User: A glutamate juts from a strand of TusB, a gammaproteobacterial sulfurtransferase complex subunit, where my nanobody is modelled to sit.

Target: MGALHIVSRGGFAPSSLATCLRFLHPGDVLLLVDAAVEAAVHGSPGARQLAALPAGVTVRVLVSSLLEAGSAGRRLIKGAEFVDFDGFVDLADACTTSVSWG

Starting nanobody: QVQLAESGGGLVQPGGSLRLSCSASGGHPYPYEEGWYRQAPGKQRELVASIDVLGDGTTNYADSVKGRFTISRDNVEKRVYLEMNNLKPEDTAVYYCNAETNSGEYWGQGTQVTVSS

Here is the predicted structure of the unmutated complex.
Amino acid sequence: MGALHIVSRGGFAPSSLATCLRFLHPGDVLLLVDAAVEAAVHGSPGARQLAALPAGVTVRVLVSSLLEAGSAGRRLIKGAEFVDFDGFVDLADACTTSVSWG
Amino acid sequence: QVQLAESGGGLVQPGGSLRLSCSASGGHPYPYEEGWYRQAPGKQRELVASIDVLGDGTTNYADSVKGRFTISRDNVEKRVYLEMNNLKPEDTAVYYCNAETNSGEYWGQGTQVTVSS
Repeated sequence: MGALHIVSRGGFAPSSLATCLRFLHPGDVLLLVDAAVEAAVHGSPGARQLAALPAGVTVRVLVSSLLEAGSAGRRLIKGAEFVDFDGFVDLADACTTSVSWG
Repeated sequence: QVQLAESGGGLVQPGGSLRLSCSASGGHPYPYEEGWYRQAPGKQRELVASIDVLGDGTTNYADSVKGRFTISRDNVEKRVYLEMNNLKPEDTAVYYCNAETNSGEYWGQGTQVTVSS
């Protein structure tokens, strides 16, 4: 059971995500919320940073944040999945601790 | 583990109606499409109806059920429904709920619908 890393800063603040990536370990969950969700969209500028993720890191994207950003219908990078608020609560319950970035 | 659960199946006379319901439990990933499939004895599983979840709610139907069946989704309760009207013996099958996510598909265990006089 790993740590939940929540990244909320938008697509013009890659330093929060880049910083978070240095602290990820296998078994951790990366949850993208608010403006950060764009990084998980297939073909986005931010998606290259996620290509360097350590093996065993789970990527999740809050669906309501993506809908608010106007990116509905766009595919996520391979391995990422949407979660709604219930899924977020489940992740928080399943992880040993949580850390917010940005 | 993610699990889909169907309900609402049963035995009904020709011309009758049933309403199937599907819900998700566990760590189910949020789907971008959901639908209903059916499999009659000795036949291949076939799509009955589908609905876009993340898109504009576009629905699709098999030709054999158009005008008789309606798919819908309650986004608050995260339930998908299949309203089946004017049922025919040819609609007899096990009906399966399906959810398509970025990583793959999830299936329910199925619910039996039998249309017989």

What surrounds it?

Expert: That is target Glu81, hydrogen-bonded by Thr101, Asn102 and Ser103 of the binder's CDR3, numbering each chain sequentially. Binder Tyr30 in CDR1 and Leu54 in CDR2 rest against target Phe82. All structures and binding changes here are computed predictions, not observations.

User: Rate G104D as positive, negative, or null for predicted affinity.

Expert: Positive, most likely, so it becomes the incumbent, the design that subsequent variants build on. Asp104 lies near the like-charged target Glu81, which hardly explains the gain. The benefit may be indirect: binder His28 now meets target Val83 and Gly87, and binder Tyr32 bonds to the backbone of target Arg75.

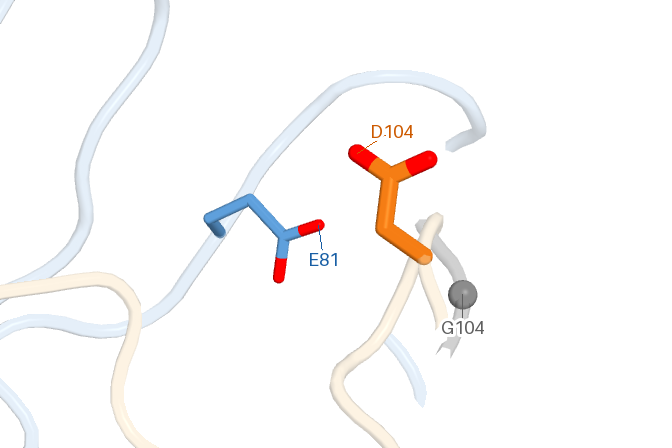
G104D beside Glu81, with the old side chain gray, the new one orange and target residues blue. These views use one predicted model apiece and draw its polar contacts as dashes; the text counts only contacts that most of the models share.

User: Characterise the effect of H28Q+T101K+N102D on predicted binding.

Expert: Strongly unfavourable. No reliable pose emerges, so the new contacts are unknown. Binder Asn102 bonds to the backbone of target Leu76, Ile77 and Ala80; aspartate lacks its side-chain donor, one possible cause.

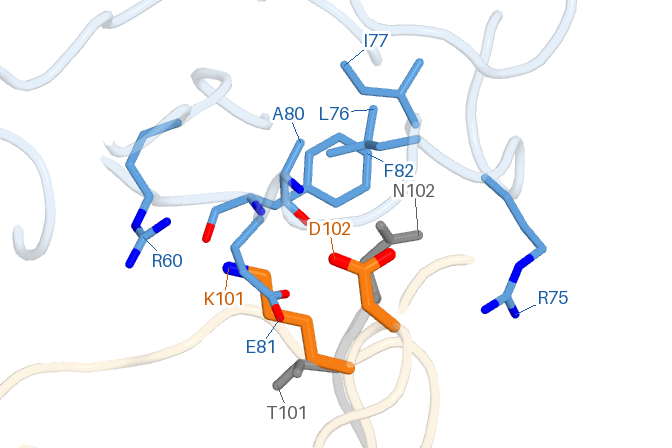
T101K+N102D laid onto the earlier pose, near target Leu76, Ile77, Ala80 and Glu81.

User: Is predicted binding enhanced by P29T?

Expert: No, essentially unaltered, and the incumbent stays. Threonine leans on target Glu81 just as proline does.

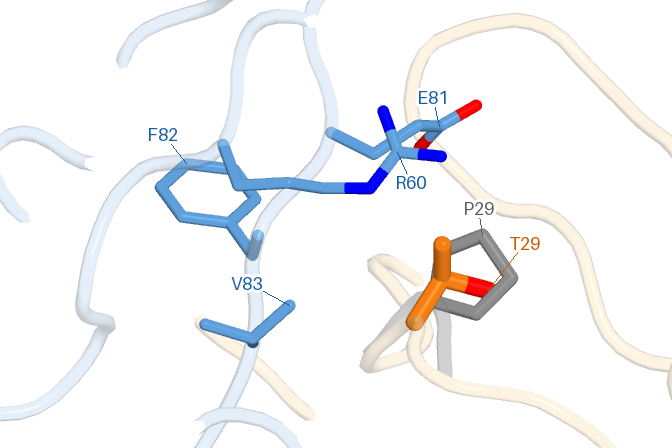
P29T near target Arg60 and Glu81.

User: Does P29T+Y32V+G55F retain less predicted affinity than the incumbent?

Expert: No, it holds more and takes over. Phe55 reaches target Leu67, Ala72 and Gly73, where glycine has no lasting contact. Val32 keeps target Phe82 but gives up tyrosine's loop contacts, and Thr29 adds target Arg60. New hydrophobic packing may outweigh the lost hydrogen bonds.

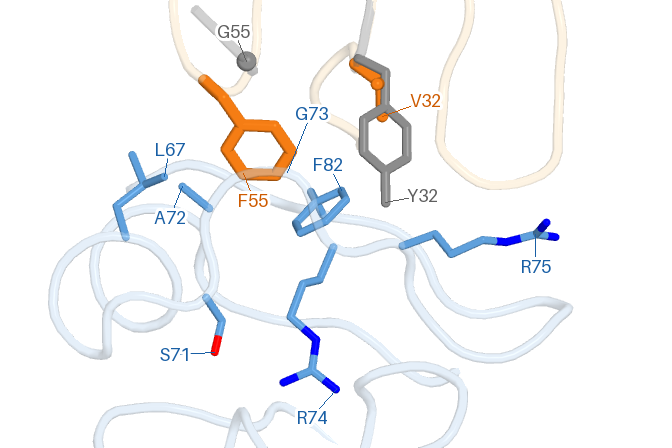
Y32V+G55F near target Leu67, Ala72, Gly73 and Phe82.

User: Rate L54F+S103A+D104S for predicted affinity: positive, negative, or null?

Expert: Negative, most likely. Ala103 lacks the hydroxyl that bonds to the backbone of target Gly79 and Ala80, a plausible cost. Phe54 keeps leucine's partners, while Ser104 only grazes target Glu81.

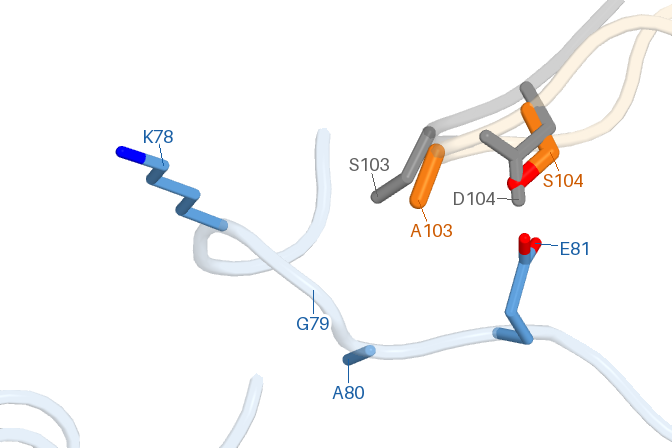
S103A+D104S near target Gly79, Ala80 and Glu81.

User: Characterise the effect of L54I+F55Y+N102G.

Expert: Unfavourable: modelled binding suffers greatly. Gly102 loses asparagine's bonds to the target backbone, perhaps the main damage. Ile54 also loses target Val63, and Tyr55 shifts to target Arg74, Arg75 and Phe82.

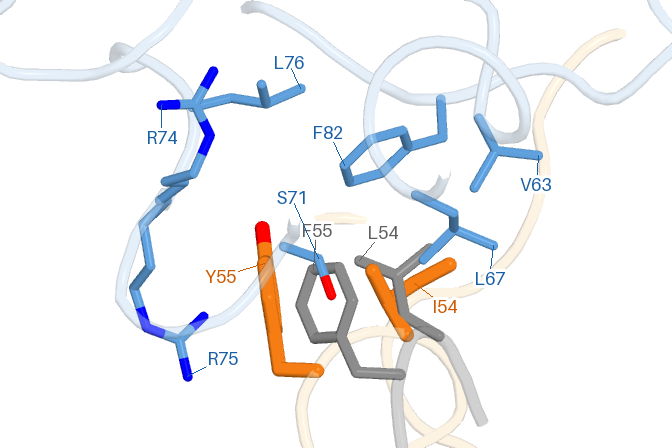
L54I+F55Y near target Val63, Arg74, Arg75 and Phe82.

User: Does L54Y+F55Y+N102R enhance computed binding?

Expert: No, it is diminished. Arg102 keeps bonds to target Ile77 and Ala80 but not Leu76, and binder Ser103 loses its bonds to target Gly79 and Ala80. Tyr54 gains target Ala72, the only partner left to Tyr55.

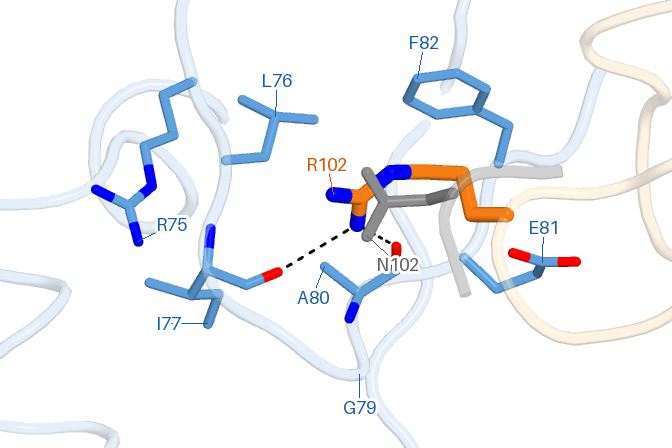
N102R near target Leu76, Ile77 and Ala80.

User: Is T29F+Y30F+N102S expected to retain less affinity than the incumbent?

Expert: Yes, far less. Phe29 leaves target Arg60 and Glu81, Phe30 loses the backbone pairing with target Phe82, and the shorter Ser102 no longer bonds to target Ile77 or Ala80. Any of these could contribute.

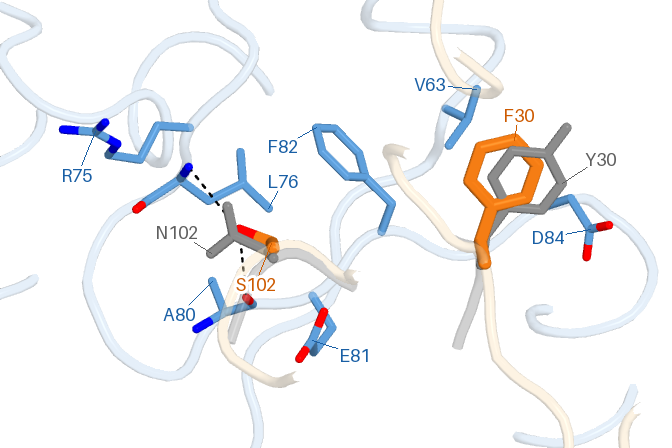
Y30F+N102S near target Val63, Leu76, Ala80 and Phe82.

User: Rate G27K+Y30L+S103N as positive, negative, or null for predicted affinity.

Expert: Positive, most likely, making it the incumbent. Asn103 keeps serine's bonds and adds one to the side chain of target Glu81, a natural partner for an amide donor. Leu30 preserves tyrosine's contacts, and Lys27 finds no stable partner. Binder His28 also gains a backbone bond to target Arg60, and binder Asp52 a salt bridge to target Arg74, so credit cannot go to one substitution.

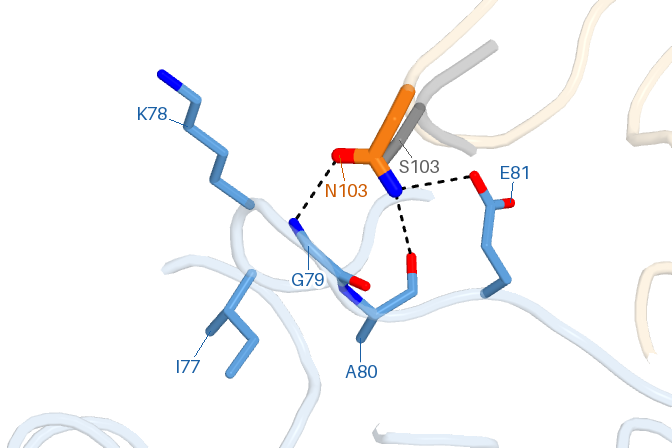
S103N near target Gly79, Ala80 and Glu81.

User: Characterise the effect of H28M+L30M+L54P.

Expert: Unfavourable: predicted binding suffers. Met28 loses histidine's hold on target Met1, Arg60, Asp90 and Leu91. Met30 drops target Asp84 and Pro54 drops target Phe82, so packing thins at each position.

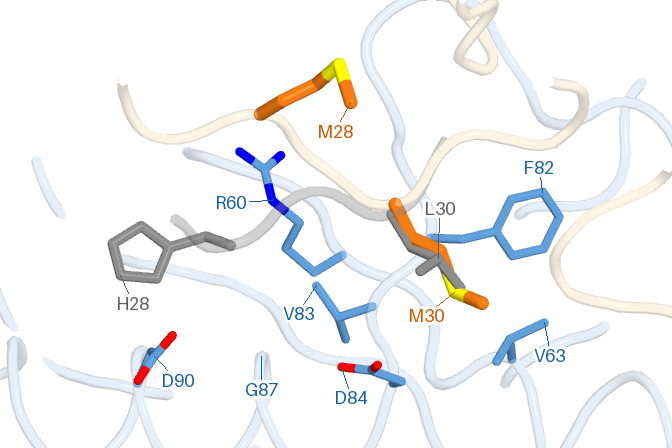
H28M+L30M near target Arg60, Phe82, Asp84 and Asp90.

User: Is modelled binding enhanced by L30Y+L54Q+N103D?

Expert: No, greatly diminished. Asp103 puts a negative charge beside target Glu81 and loses the bonds to that side chain and to target Ala80. Tyr30 and Gln54 keep the old partners, so repulsion is a reasonable suspect, though the salt bridge to target Arg74 also goes.

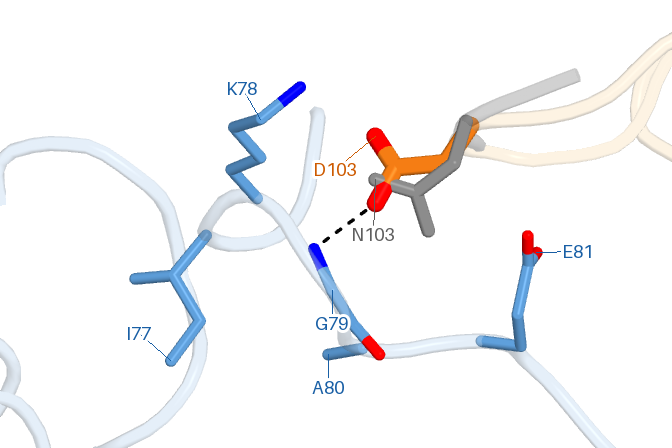
N103D near target Lys78, Gly79 and Glu81.

User: Does L54F+D56S+N103Q retain less predicted affinity than the incumbent?

Expert: Yes, less. Gln103 is still an amide, but perhaps too long: it misses the bonds to target Ala80 and the Glu81 side chain. Phe54 keeps leucine's partners, and Ser56 loses a faint contact with target Arg74.

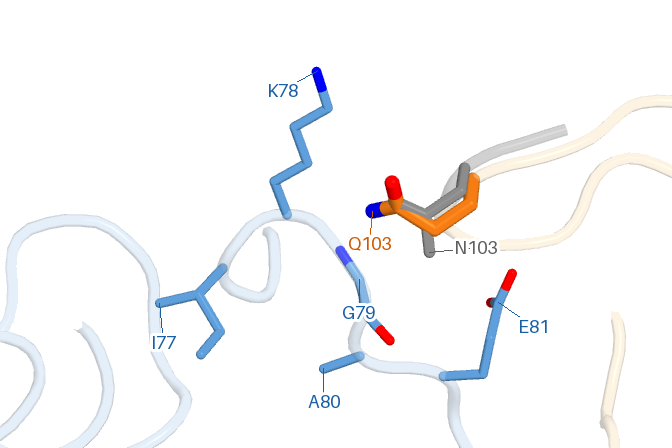
N103Q near target Gly79, Ala80 and Glu81.

User: Rate T29P+L54D+D104I for predicted affinity.

Expert: Strongly negative, most likely. Asp54 abandons target Val63 and Phe82, a hydrophobic patch that probably suits a charge poorly. Pro29 still meets target Glu81, but neighbouring binder His28 loses its bond to target Arg60. Ile104 merely brushes target Glu81.

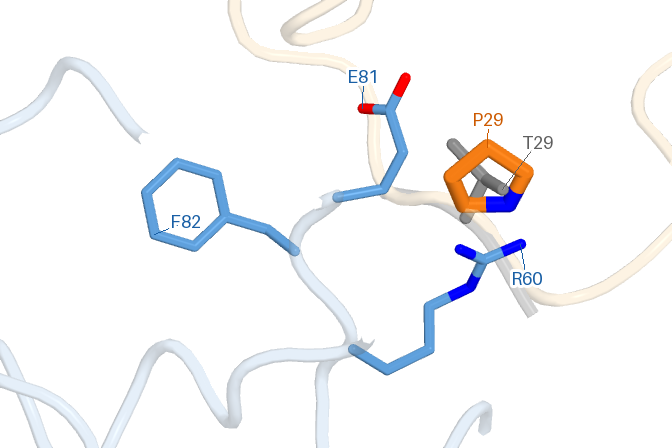
T29P near target Arg60, Glu81 and Phe82.

User: Characterise the effect of T29K+L54S+D104E.

Expert: Neutral: predicted binding is about the same, and the incumbent stays. Lys29 adds contact with target Arg60 despite their like charges, and Glu104 remains near target Glu81. Ser54 scarcely reaches the hydrophobic patch, but binder Phe55 gains target Leu66 and Phe82, possibly compensating.

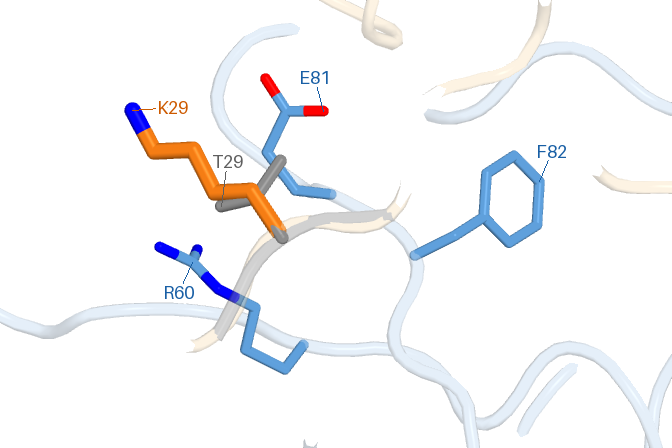
T29K near target Arg60 and Glu81.

User: Is predicted binding enhanced by H28F+L30Y+N102S?

Expert: No, diminished. Ser102 loses the bonds to target Ile77 and Ala80, and binder Asn103 loosens from target Gly79 and Glu81. Phe28 trades target Met1 for Ala94, while Tyr30 keeps leucine's contacts.

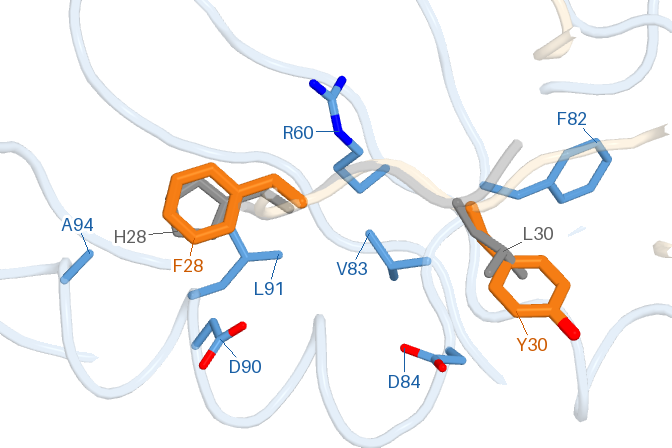
H28F+L30Y near target Phe82, Asp90, Leu91 and Ala94.

User: Does T29L+D52E+N103K retain less computed affinity than the incumbent?

Expert: Yes, far less. Lys103 loses asparagine's side-chain bonds and forms no salt bridge with target Glu81, despite the opposite charge. Glu52 loses the bridge to target Arg74. Leu29 touches target Arg60, but binder His28 stops bonding to it.

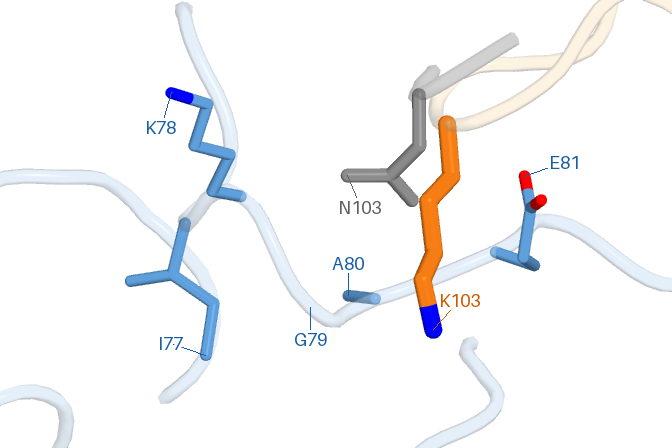
N103K near target Gly79, Ala80 and Glu81.

User: Rate H28F alone as positive, negative, or null for predicted affinity.

Expert: Null, most likely. Phe28 keeps histidine's contacts and adds target Ala94, while the bridge to target Arg74 lapses. This suggests that the loss with H28F+L30Y+N102S stems from the other substitutions.

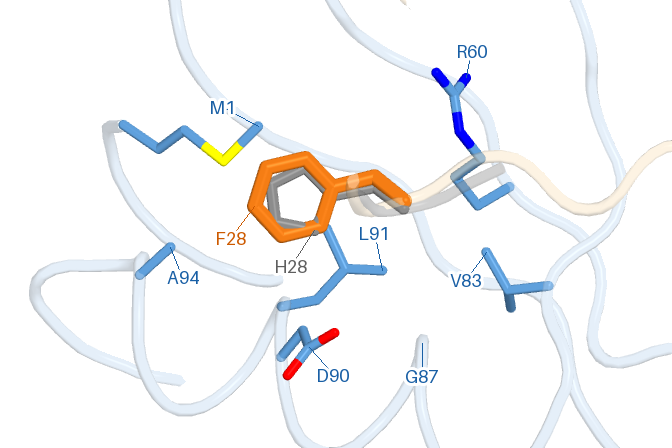
H28F near target Met1, Asp90, Leu91 and Ala94.

User: Which design is best overall?

Expert: The incumbent, G27K+P29T+Y30L+Y32V+G55F+S103N+G104D, is predicted to bind far better than the start, with a confidently modelled interface.

Final sequence: QVQLAESGGGLVQPGGSLRLSCSASGKHTLPVEEGWYRQAPGKQRELVASIDVLFDGTTNYADSVKGRFTISRDNVEKRVYLEMNNLKPEDTAVYYCNAETNNDEYWGQGTQVTVSS

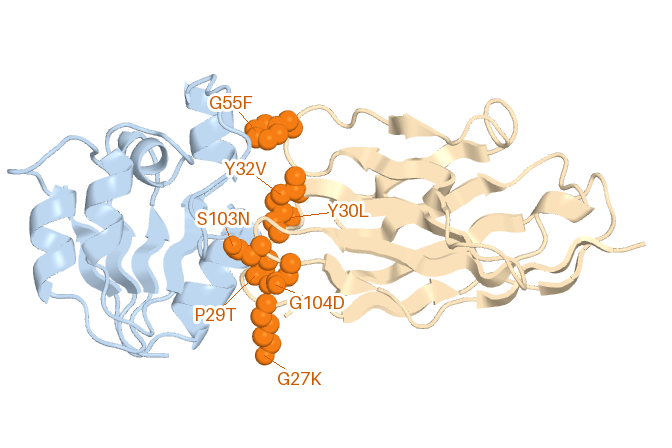
The final complex, target pale blue and binder pale orange, with side chains that differ from the start as orange spheres.

User: What does this target want from a binder?

Expert: The predictions favour short, neutral amides at binder positions 102 and 103, bonding to the target backbone between Leu76 and Glu81 and to the Glu81 side chain. Aspartate beats glycine at 104, for unclear reasons.

They also favour hydrophobic cover over target Val63, Leu67 and Phe82, supplied by binder Leu30, Val32, Leu54 and Phe55, with the backbone of position 30 paired to target Phe82. Binder position 28 accepts histidine or phenylalanine, and binder Lys78 in the framework forms salt bridges with target Asp84 and Asp86.

They discourage replacing binder Asn102, putting a charged or longer side chain at 103, and placing aspartate at 54. Those substitutions all come bundled with others, so each warning is an inference.